User: The target is a YXWGXW repeat-containing protein from Calditrichota.

Target sequence: MKKLSFYIVALIFLSGAFMPARAQIVVKTKPLRPRVVVIKPAQPGSNYVWIAGHWVVKNHRYVWKKGRWVKARPHQKWLNGHWKKNRRGWVWVPGRWMKI

Starting nanobody, numbered sequentially: EVQLQASGGGFVQPGGSLRLSCAASGSDFEDYDIGWFRQAPGKEREFVSAIVSGGPTTSYYADSVKGRFTISRDNSKNTVYLQMNSLRAEDTATYYCAPVEVGEEESYYPYWGQGTQVTVSS

Predicted starting complex, target first:
């Protein structure tokens, strides 16, 4: 049990993000998303928010998850995830809902 | 990556029907959403239909084909179908299938292949 693992978990919970305790890994280079045609159909309704495509960790690797429409949360907006660089490489920061 | 092959085109009279097939090779077909596109000579490629997961709507159609075309999927055969009914001359084009995602990003997809020709003429 290493102190670094504790701080990573505590940081996730302290950031106010409603992310489950998911593993994060550091990679030397950002993975490539699958090459697909992006289609832009009409929004399903005014009460839906677009969750952009993102990375999740499975079996110690980043796996691409496609975007999807989800129901809006009152008084909140969705912030998409992003790559963050540190001294050892890149870490994916998951998206989150933000109060407005 | 998935490799896709469109087939089933042919010559048909107006009002006729054709069923196109988009067969996948390789694994993980079930993880891909699939769309149909078409291109007539001298025109830009346009969206026709898509079968998708991950939202309240599972099928999408261009306005020009709604009510006439039906997209479907058979994962046991790694195949997506486009049933085209009440065909019109303006449906004449080369038809292509491709993996799709719903989104707002700019597309980059270079692997269109040969497609399958549909010709609607008397």
């Amino acid at each position: 049990m290493k102190k670094l693992s504790f701080y990573i978990v505590a940081l996730i919970f302290l950031s106010g993000a409603f992310m489950p305790a998911r593993a994060q890994i550091v990679v030397k280079t950002k993975p490539l998303r699958p090459r697909v045609v992006v289609i832009k159909p009409a929004q399903p309704g005014s009460n839906y928010v677009w969750i952009a495509g993102h990375w999740v960790v499975k079996n110690h690797r980043y796996v691409w998850k496609k975007g999807r429409w989800v129901k809006a949360r009152p008084h909140q907006k969705w912030l998409n995830g992003h790559w963050k660089k540190n001294r050892r490489g890149w870490v994916w920061v998951p998206g989150r809902w933000m109060k407005i | 990556e998935v490799q896709l092959q469109a087939s089933g085109g042919g010559f048909v009279q107006p009002g006729g029907s054709l069923r196109l097939s988009c067969a996948a090779s390789g694994s993980d077909f079930e993880d891909y959403d699939i769309g149909w596109f078409r291109q007539a000579p001298g025109k830009e490629r346009e969206f026709v239909s898509a079968i998708v997961s991950g939202g309240p709507t599972t099928s999408y159609y261009a306005d020009s084909v709604k009510g006439r075309f039906t997209i479907s999927r058979d994962n046991s055969k790694n195949t997506v179908y486009l049933q085209m009914n009440s065909l019109r001359a303006e449906d004449t084009a080369t038809y292509y299938c491709a993996p799709v995602e719903v989104g707002e990003e700019e597309s980059y997809y270079p692997y269109w292949g040969q497609g399958t020709q549909v010709t609607v003429s008397s």

All structures and outcomes here are computed by structure prediction, not measured.

The first step is Y108N in CDR3, where the tyrosine rests against target R35. Might this variant be expected to bind more poorly?

Model: No; it is predicted to bind better, and it becomes the incumbent, the design to beat. N108 stays against target R35 and hydrogen-bonds to the backbone of target V36 through both its main chain and its side chain. The small amide probably helps fasten CDR3 to this stretch.

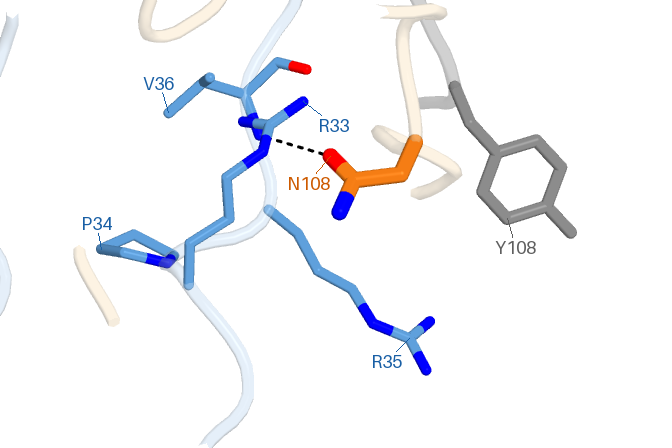
Y108N beside target R35 and V36, with the old side chain gray, the new one orange and the target blue. In every panel, a dashed line is a polar contact in that particular model; a bond that most other predictions lack is treated as absent in the text.

User: Binder E101 touches target V36, W64 and K66, hydrogen-bonds to W64, and pairs backbones with V37 and I39. Would you expect E101L to destabilise the complex?

Model: Yes, likely severely; the model finds no reliable binding mode. Leucine could keep the backbone bonds, so the loss probably lies in the carboxylate, which accepts hydrogen bonds and suits a basic neighbourhood.

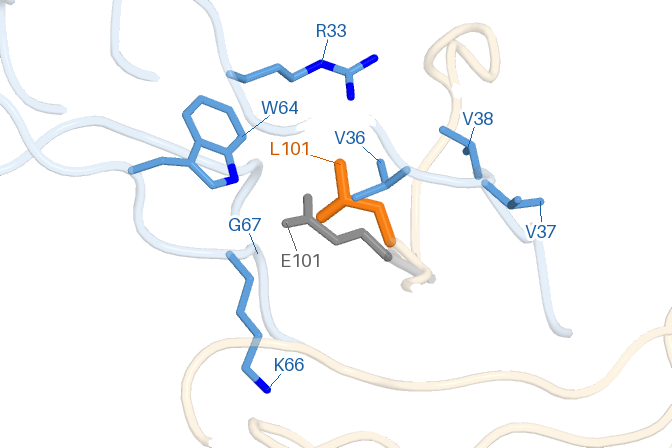
E101L near target V36, W64 and K66.

User: What would you expect from S53V, V100I, G103I and Y111W together? S53 hydrogen-bonds to target K66, V100 touches target I39, G103 pairs with that residue's backbone, and Y111 lies against target R35.

Model: Expect much weaker binding, with no dependable pose. Valine cannot make the serine's bond, and isoleucine may crowd the backbone pairing at 103, but neither swap is isolated.

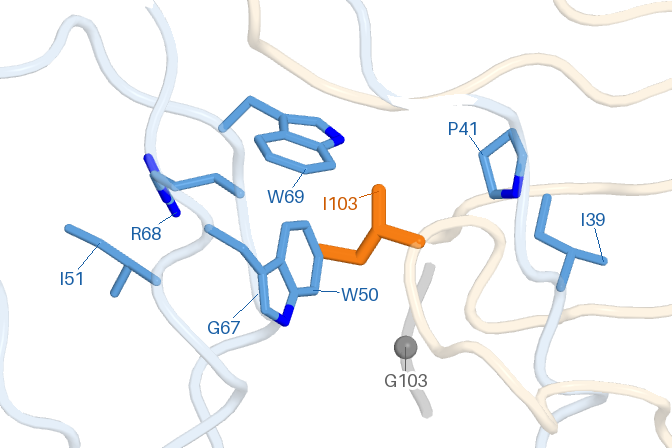
G103I, overlaid on the incumbent's pose, near target I39 and W50.

User: In CDR2, S53 bonds to target K66 and G55 grazes target W69. Is S53F with G55T predicted to give tighter binding, and so worth synthesizing?

Model: No, it is expected to bind far worse, and its placement is uncertain. Position 53 again loses its polar partner for the lysine, though replacing a flexible glycine could also strain the loop.

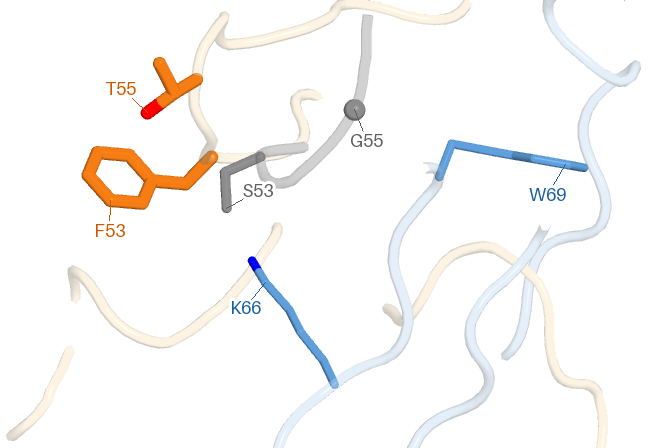
S53F and G55T, overlaid on the incumbent's pose, near target K66 and W69.

User: N108 touches target R35 and bonds to the backbone of target V36. Tell me what N108V does to predicted affinity.

Model: It lowers predicted affinity sharply, leaving no convincing complex. Valine lacks the amide, but so does the better tolerated starting tyrosine, so branching close to the backbone may be the further problem.

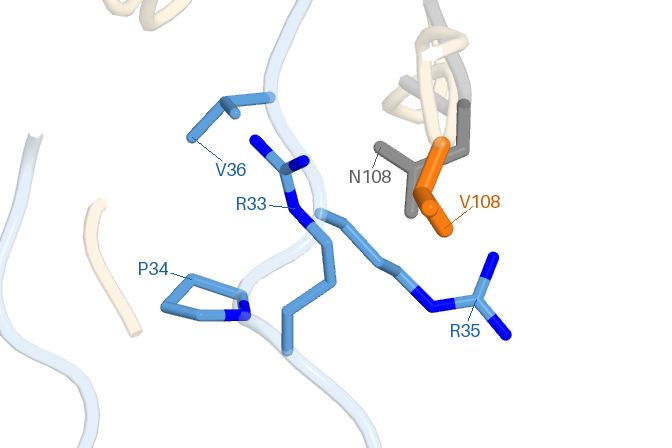
N108V beside target R35 and V36.

User: Next come G54R, G55D, A98G and S107A. G54 pairs backbones with target W69, while G55 brushes W69 and A98 brushes target V37. S107 touches V37 and bonds to the backbone of target V38. Might the modelled binding be poorer?

Model: Yes, far poorer binding is expected, and the model cannot place the binder with confidence. Two loop glycines and a hydroxyl go at once, so the cause is unresolved.

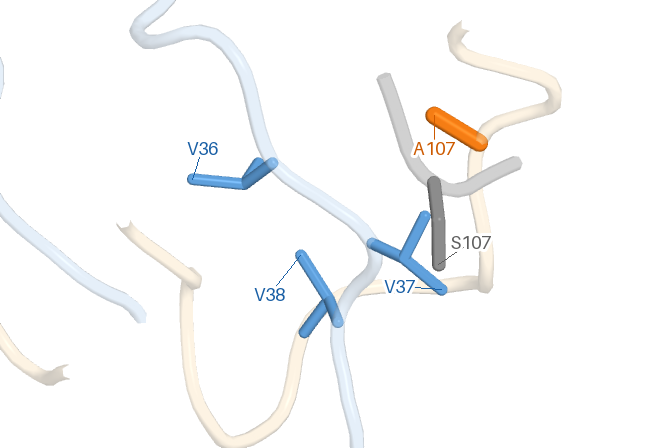
S107A beside target V37 and V38.

User: Would you expect G54D with S107E, replacing those same partners of target W69, V37 and V38, to destabilise the complex?

Model: Yes, it is likely much less stable, with no trustworthy pose. Adding acids is evidently not enough, even against a basic target. Position 54 may need glycine's flexibility, or glutamate may be too large at 107.

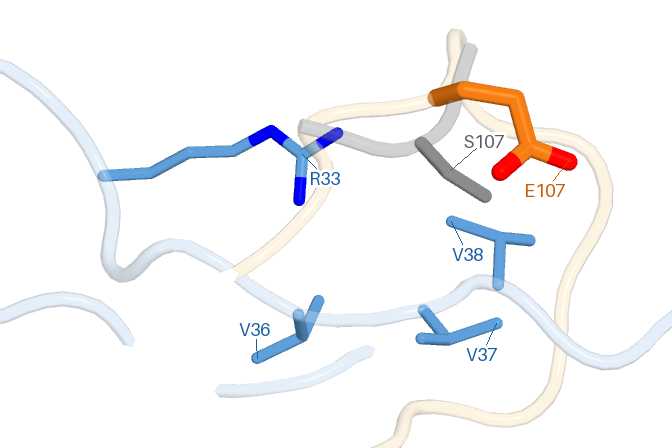
S107E near target V36, V37 and V38.

User: What would you expect from P56R, V102I, N108Y and Y109D? On the target, P56 touches P44, Y48 and W69; V102 touches I39, P41 and W50; N108 bonds to V36; and Y109 lies along R35 to V37.

Model: Expect weaker binding, likely. I102 gains target W69 and a backbone bond to W50, but R56 loses W69, D109 keeps only a backbone bond to R35, and Y108 gives up the amide's bond. Undoing the first step plausibly contributes.

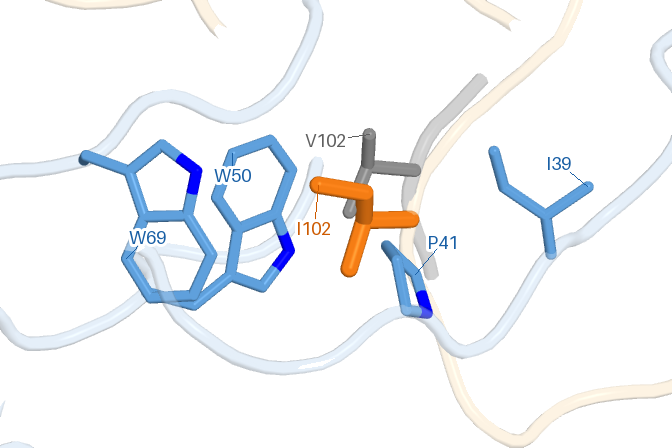
V102I among target I39, P41, W50 and W69.

User: P99 touches target V36 and pairs with V37, while V102 sits among target I39, P41 and W50. Is P99F with V102I worth making?

Model: No, it is predicted to bind worse. Both new residues keep the old partners, but N108's side-chain bond moves from target V36 to R33, and Y109 slips off V36. Losing proline's rigidity may rearrange CDR3, though that swap is not tested alone.

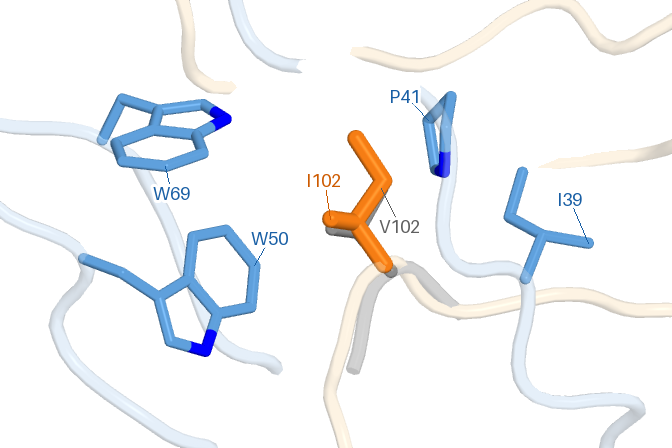
V102I beside target I39, P41 and W50.

User: Tell me what D33H, S53D, V102I and Y109D do to predicted affinity. D33 forms a salt bridge with target K66, and S53 hydrogen-bonds to it. V102 touches target I39, P41 and W50, and Y109 covers target R35 to V37.

Model: They raise predicted affinity, and all four carry into the new incumbent. D53 takes over the salt bridge, while H33 packs against target W50 and K66 and bonds to the backbone of G67. I102 adds target W69 and a backbone bond to W50, whereas D109 only skims R35. Some bonds go, including those from E101 to target W64 and from N108's side chain to V36.

Since V102I and Y109D also appear in a losing variant, the new arrangement around target K66 is a plausible, unproven source of the gain.

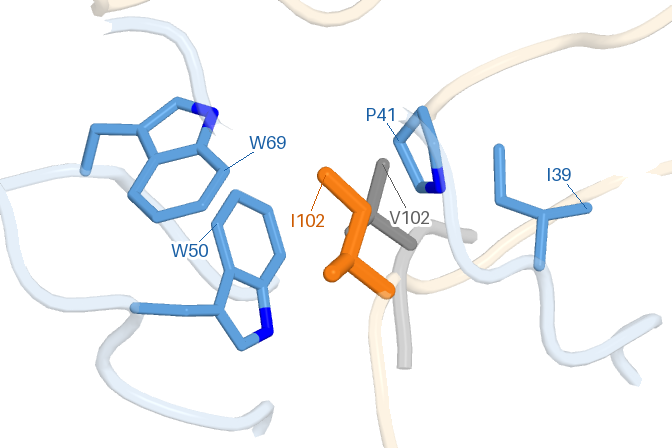
V102I with target I39, P41, W50 and W69.

User: Might a variant with E30L, V52Y, G103I and Y111N be expected to bind more poorly? E30's backbone bonds to target K66, V52 touches target W50, G103 pairs with target I39, and Y111 grazes target R35.

Model: Yes, much poorer binding is expected. L30 keeps its bond, Y52 adds target P41 and a bond to I39, and N111 has no lasting contact. I103 touches target R33 and V38 but loses the backbone pairing. Both variants carrying G103I fare badly, suggesting a need for glycine without proving it.

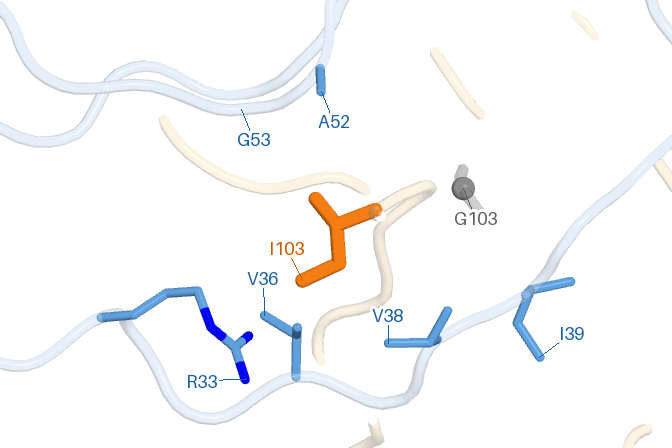
G103I near target R33, V38 and I39.

User: Binder A50, in CDR2, only just reaches target I39. Would you expect A50R to destabilise the complex?

Model: Yes, likely by a lot. R50 packs against I39, but binder F37 loses that residue, and binder H33 and V52 lose target W50. A long, charged side chain probably disrupts this hydrophobic patch.

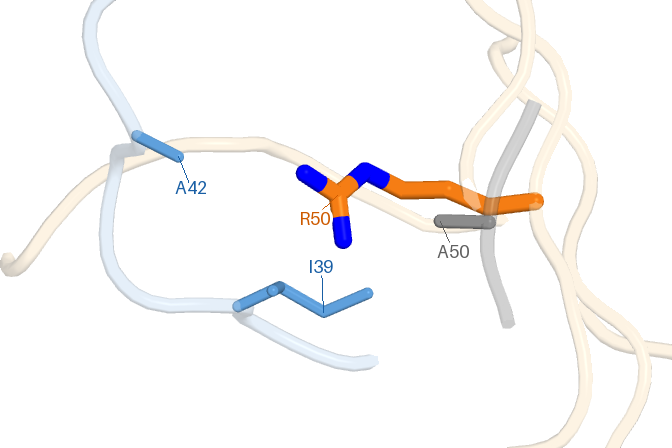
A50R near target I39 and A42.

User: What would you expect from P56Y with T58I in CDR2? P56 touches target P44, Y48 and W69, while T58 has no consistent partner.

Model: Expect stronger binding, probably; this becomes the incumbent. Y56 spreads over target Y48, W69, V70 and K71 and pairs backbones with W69, using an amide hydrogen that proline lacks. I58 covers target P44 and W69. Together they seem to suit this aromatic surface, although H33 loses target W50.

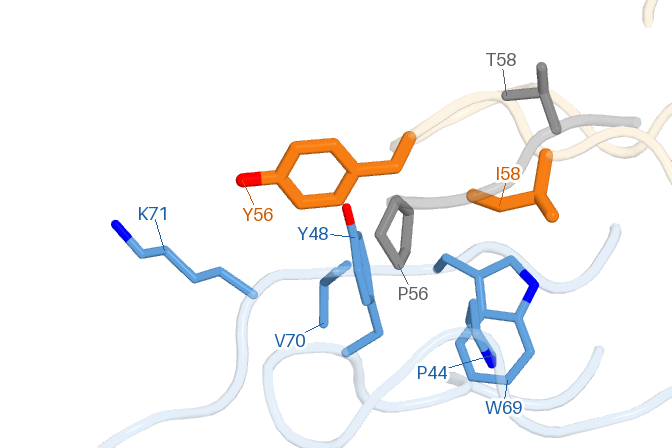
P56Y and T58I, with the old binder overlaid on the new pose, among target P44, Y48, W69, V70 and K71.

User: E30, in CDR1, bonds to target K66 through its backbone. Is E30D worth synthesizing?

Model: Probably not; predicted binding looks unchanged, so E30 stays. D30 makes the same bond, which should depend little on side-chain length.

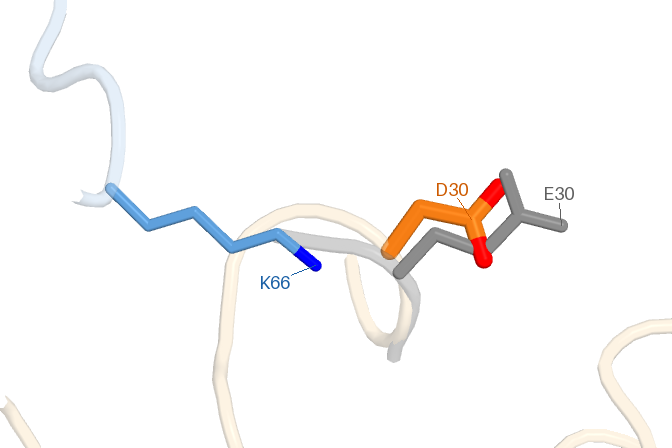
E30D beside target K66.

User: Tell me what G54Q, G103V, E104Q and E105Q do to predicted affinity. On the target, G54 brushes K66 and R68, G103 pairs with I39, E104 forms a salt bridge with K40, and E105 forms one with R33 while touching V38.

Model: They greatly lower predicted affinity. Both salt bridges and the pairing at 103 disappear. Q54 reaches target R68 and W69, but Y56 loses target Y48 and W69. Any of these losses could account for the drop.

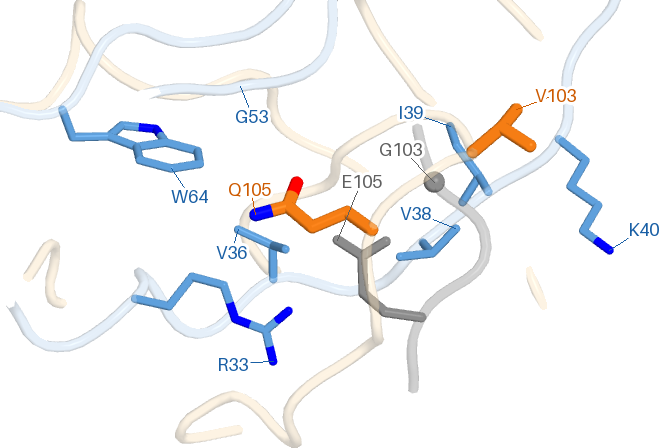
G103V and E105Q near target R33, V38, I39 and K40.

User: Y56 covers target Y48 and W69 to K71, and I58 covers target P44 and W69. Might Y56R with I58R be predicted to bind more poorly?

Model: Yes, poorer binding is expected. R56 keeps target Y48 and the backbone pairing, and R58 keeps W69, but P44, V70 and K71 are uncovered. Reduced packing and added positive charge against a basic target are the likely costs.

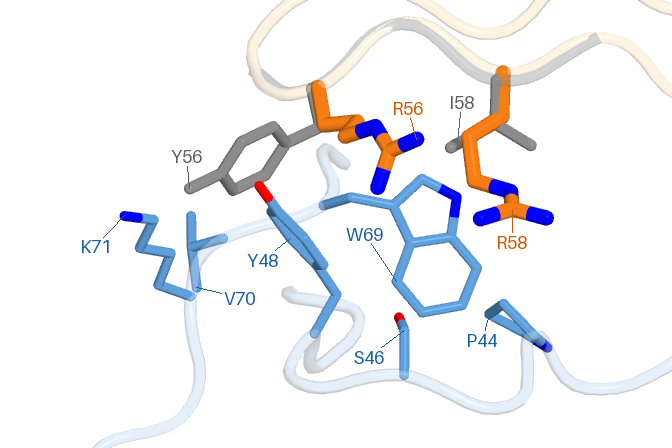
Y56R and I58R near target P44, Y48, W69 and K71.

User: V52 touches target W50, and E104 has its salt bridge with target K40. Would you expect V52I with E104D to destabilise the complex?

Model: No, stability likely stays the same, and the incumbent stands. I52 adds target W69, while the shorter D104 loses the bridge. The effects may cancel, or both may be small.

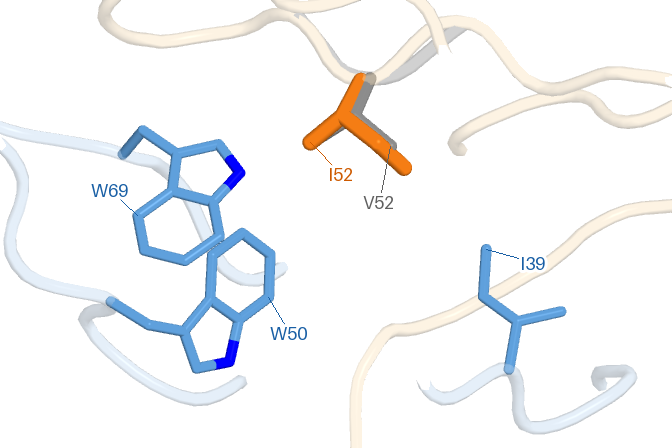
V52I near target W50 and W69.

User: S107 touches target V37 and bonds to the backbone of V38. What would you expect from S107G?

Model: Expect roughly unchanged binding, so S107 stays. Glycine loses the bond and only brushes target V36 and V38. The hydroxyl therefore seems dispensable here, hinting that the earlier variants with S107A or S107E suffer from their other swaps or from poor fit.

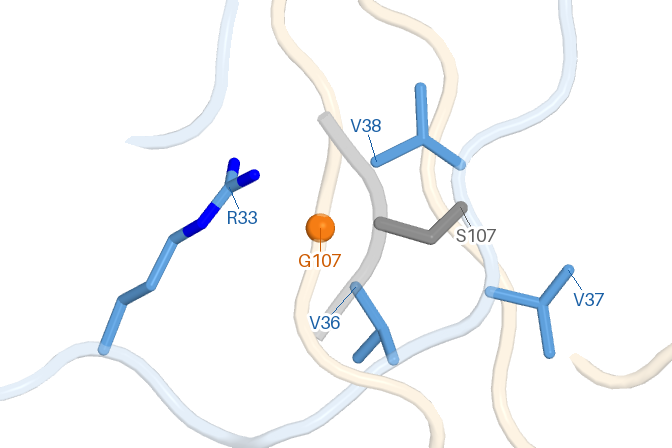
S107G near target V36, V37 and V38.

User: Which design is best overall, and what does this target want?

Model: The best carries D33H, S53D, P56Y, T58I, V102I, Y108N and Y109D. It is predicted to bind far better than the start, with a confidently modelled interface.

Final sequence: EVQLQASGGGFVQPGGSLRLSCAASGSDFEDYHIGWFRQAPGKEREFVSAIVDGGYTISYYADSVKGRFTISRDNSKNTVYLQMNSLRAEDTATYYCAPVEIGEEESNDPYWGQGTQVTVSS

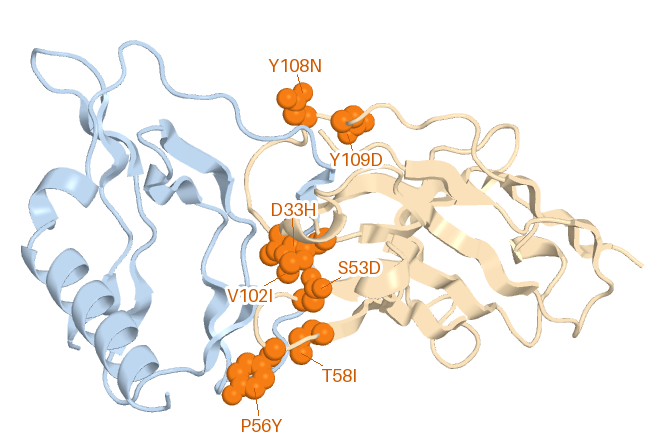
The final complex, with the target pale blue, the binder pale orange and the changed side chains as orange spheres.

The predictions favor a CDR3 that pairs backbones with target V36 to I39, through binder P99, E101, G103 and N108. Glutamate at 101 and asparagine at 108 have support from single swaps; proline at 99 and glycine at 103 are supported only by combined ones.

They also favor hydrophobic cover: binder F37 and W112 on target V37, F47 on I39, I102 among I39, P41, W50 and W69, and Y56 with I58 across P44, Y48 and W69. Acids fit where they meet a specific charge, with binder D53 at target K66, E105 at R33 and, less certainly, E104 at K40.

They argue against leucine at binder 101, valine at 108, and arginine at 50 or at 56 and 58 together. More tentatively, avoid hydrophobic residues at 53 and replacing the glycines at 54, 55 and 103.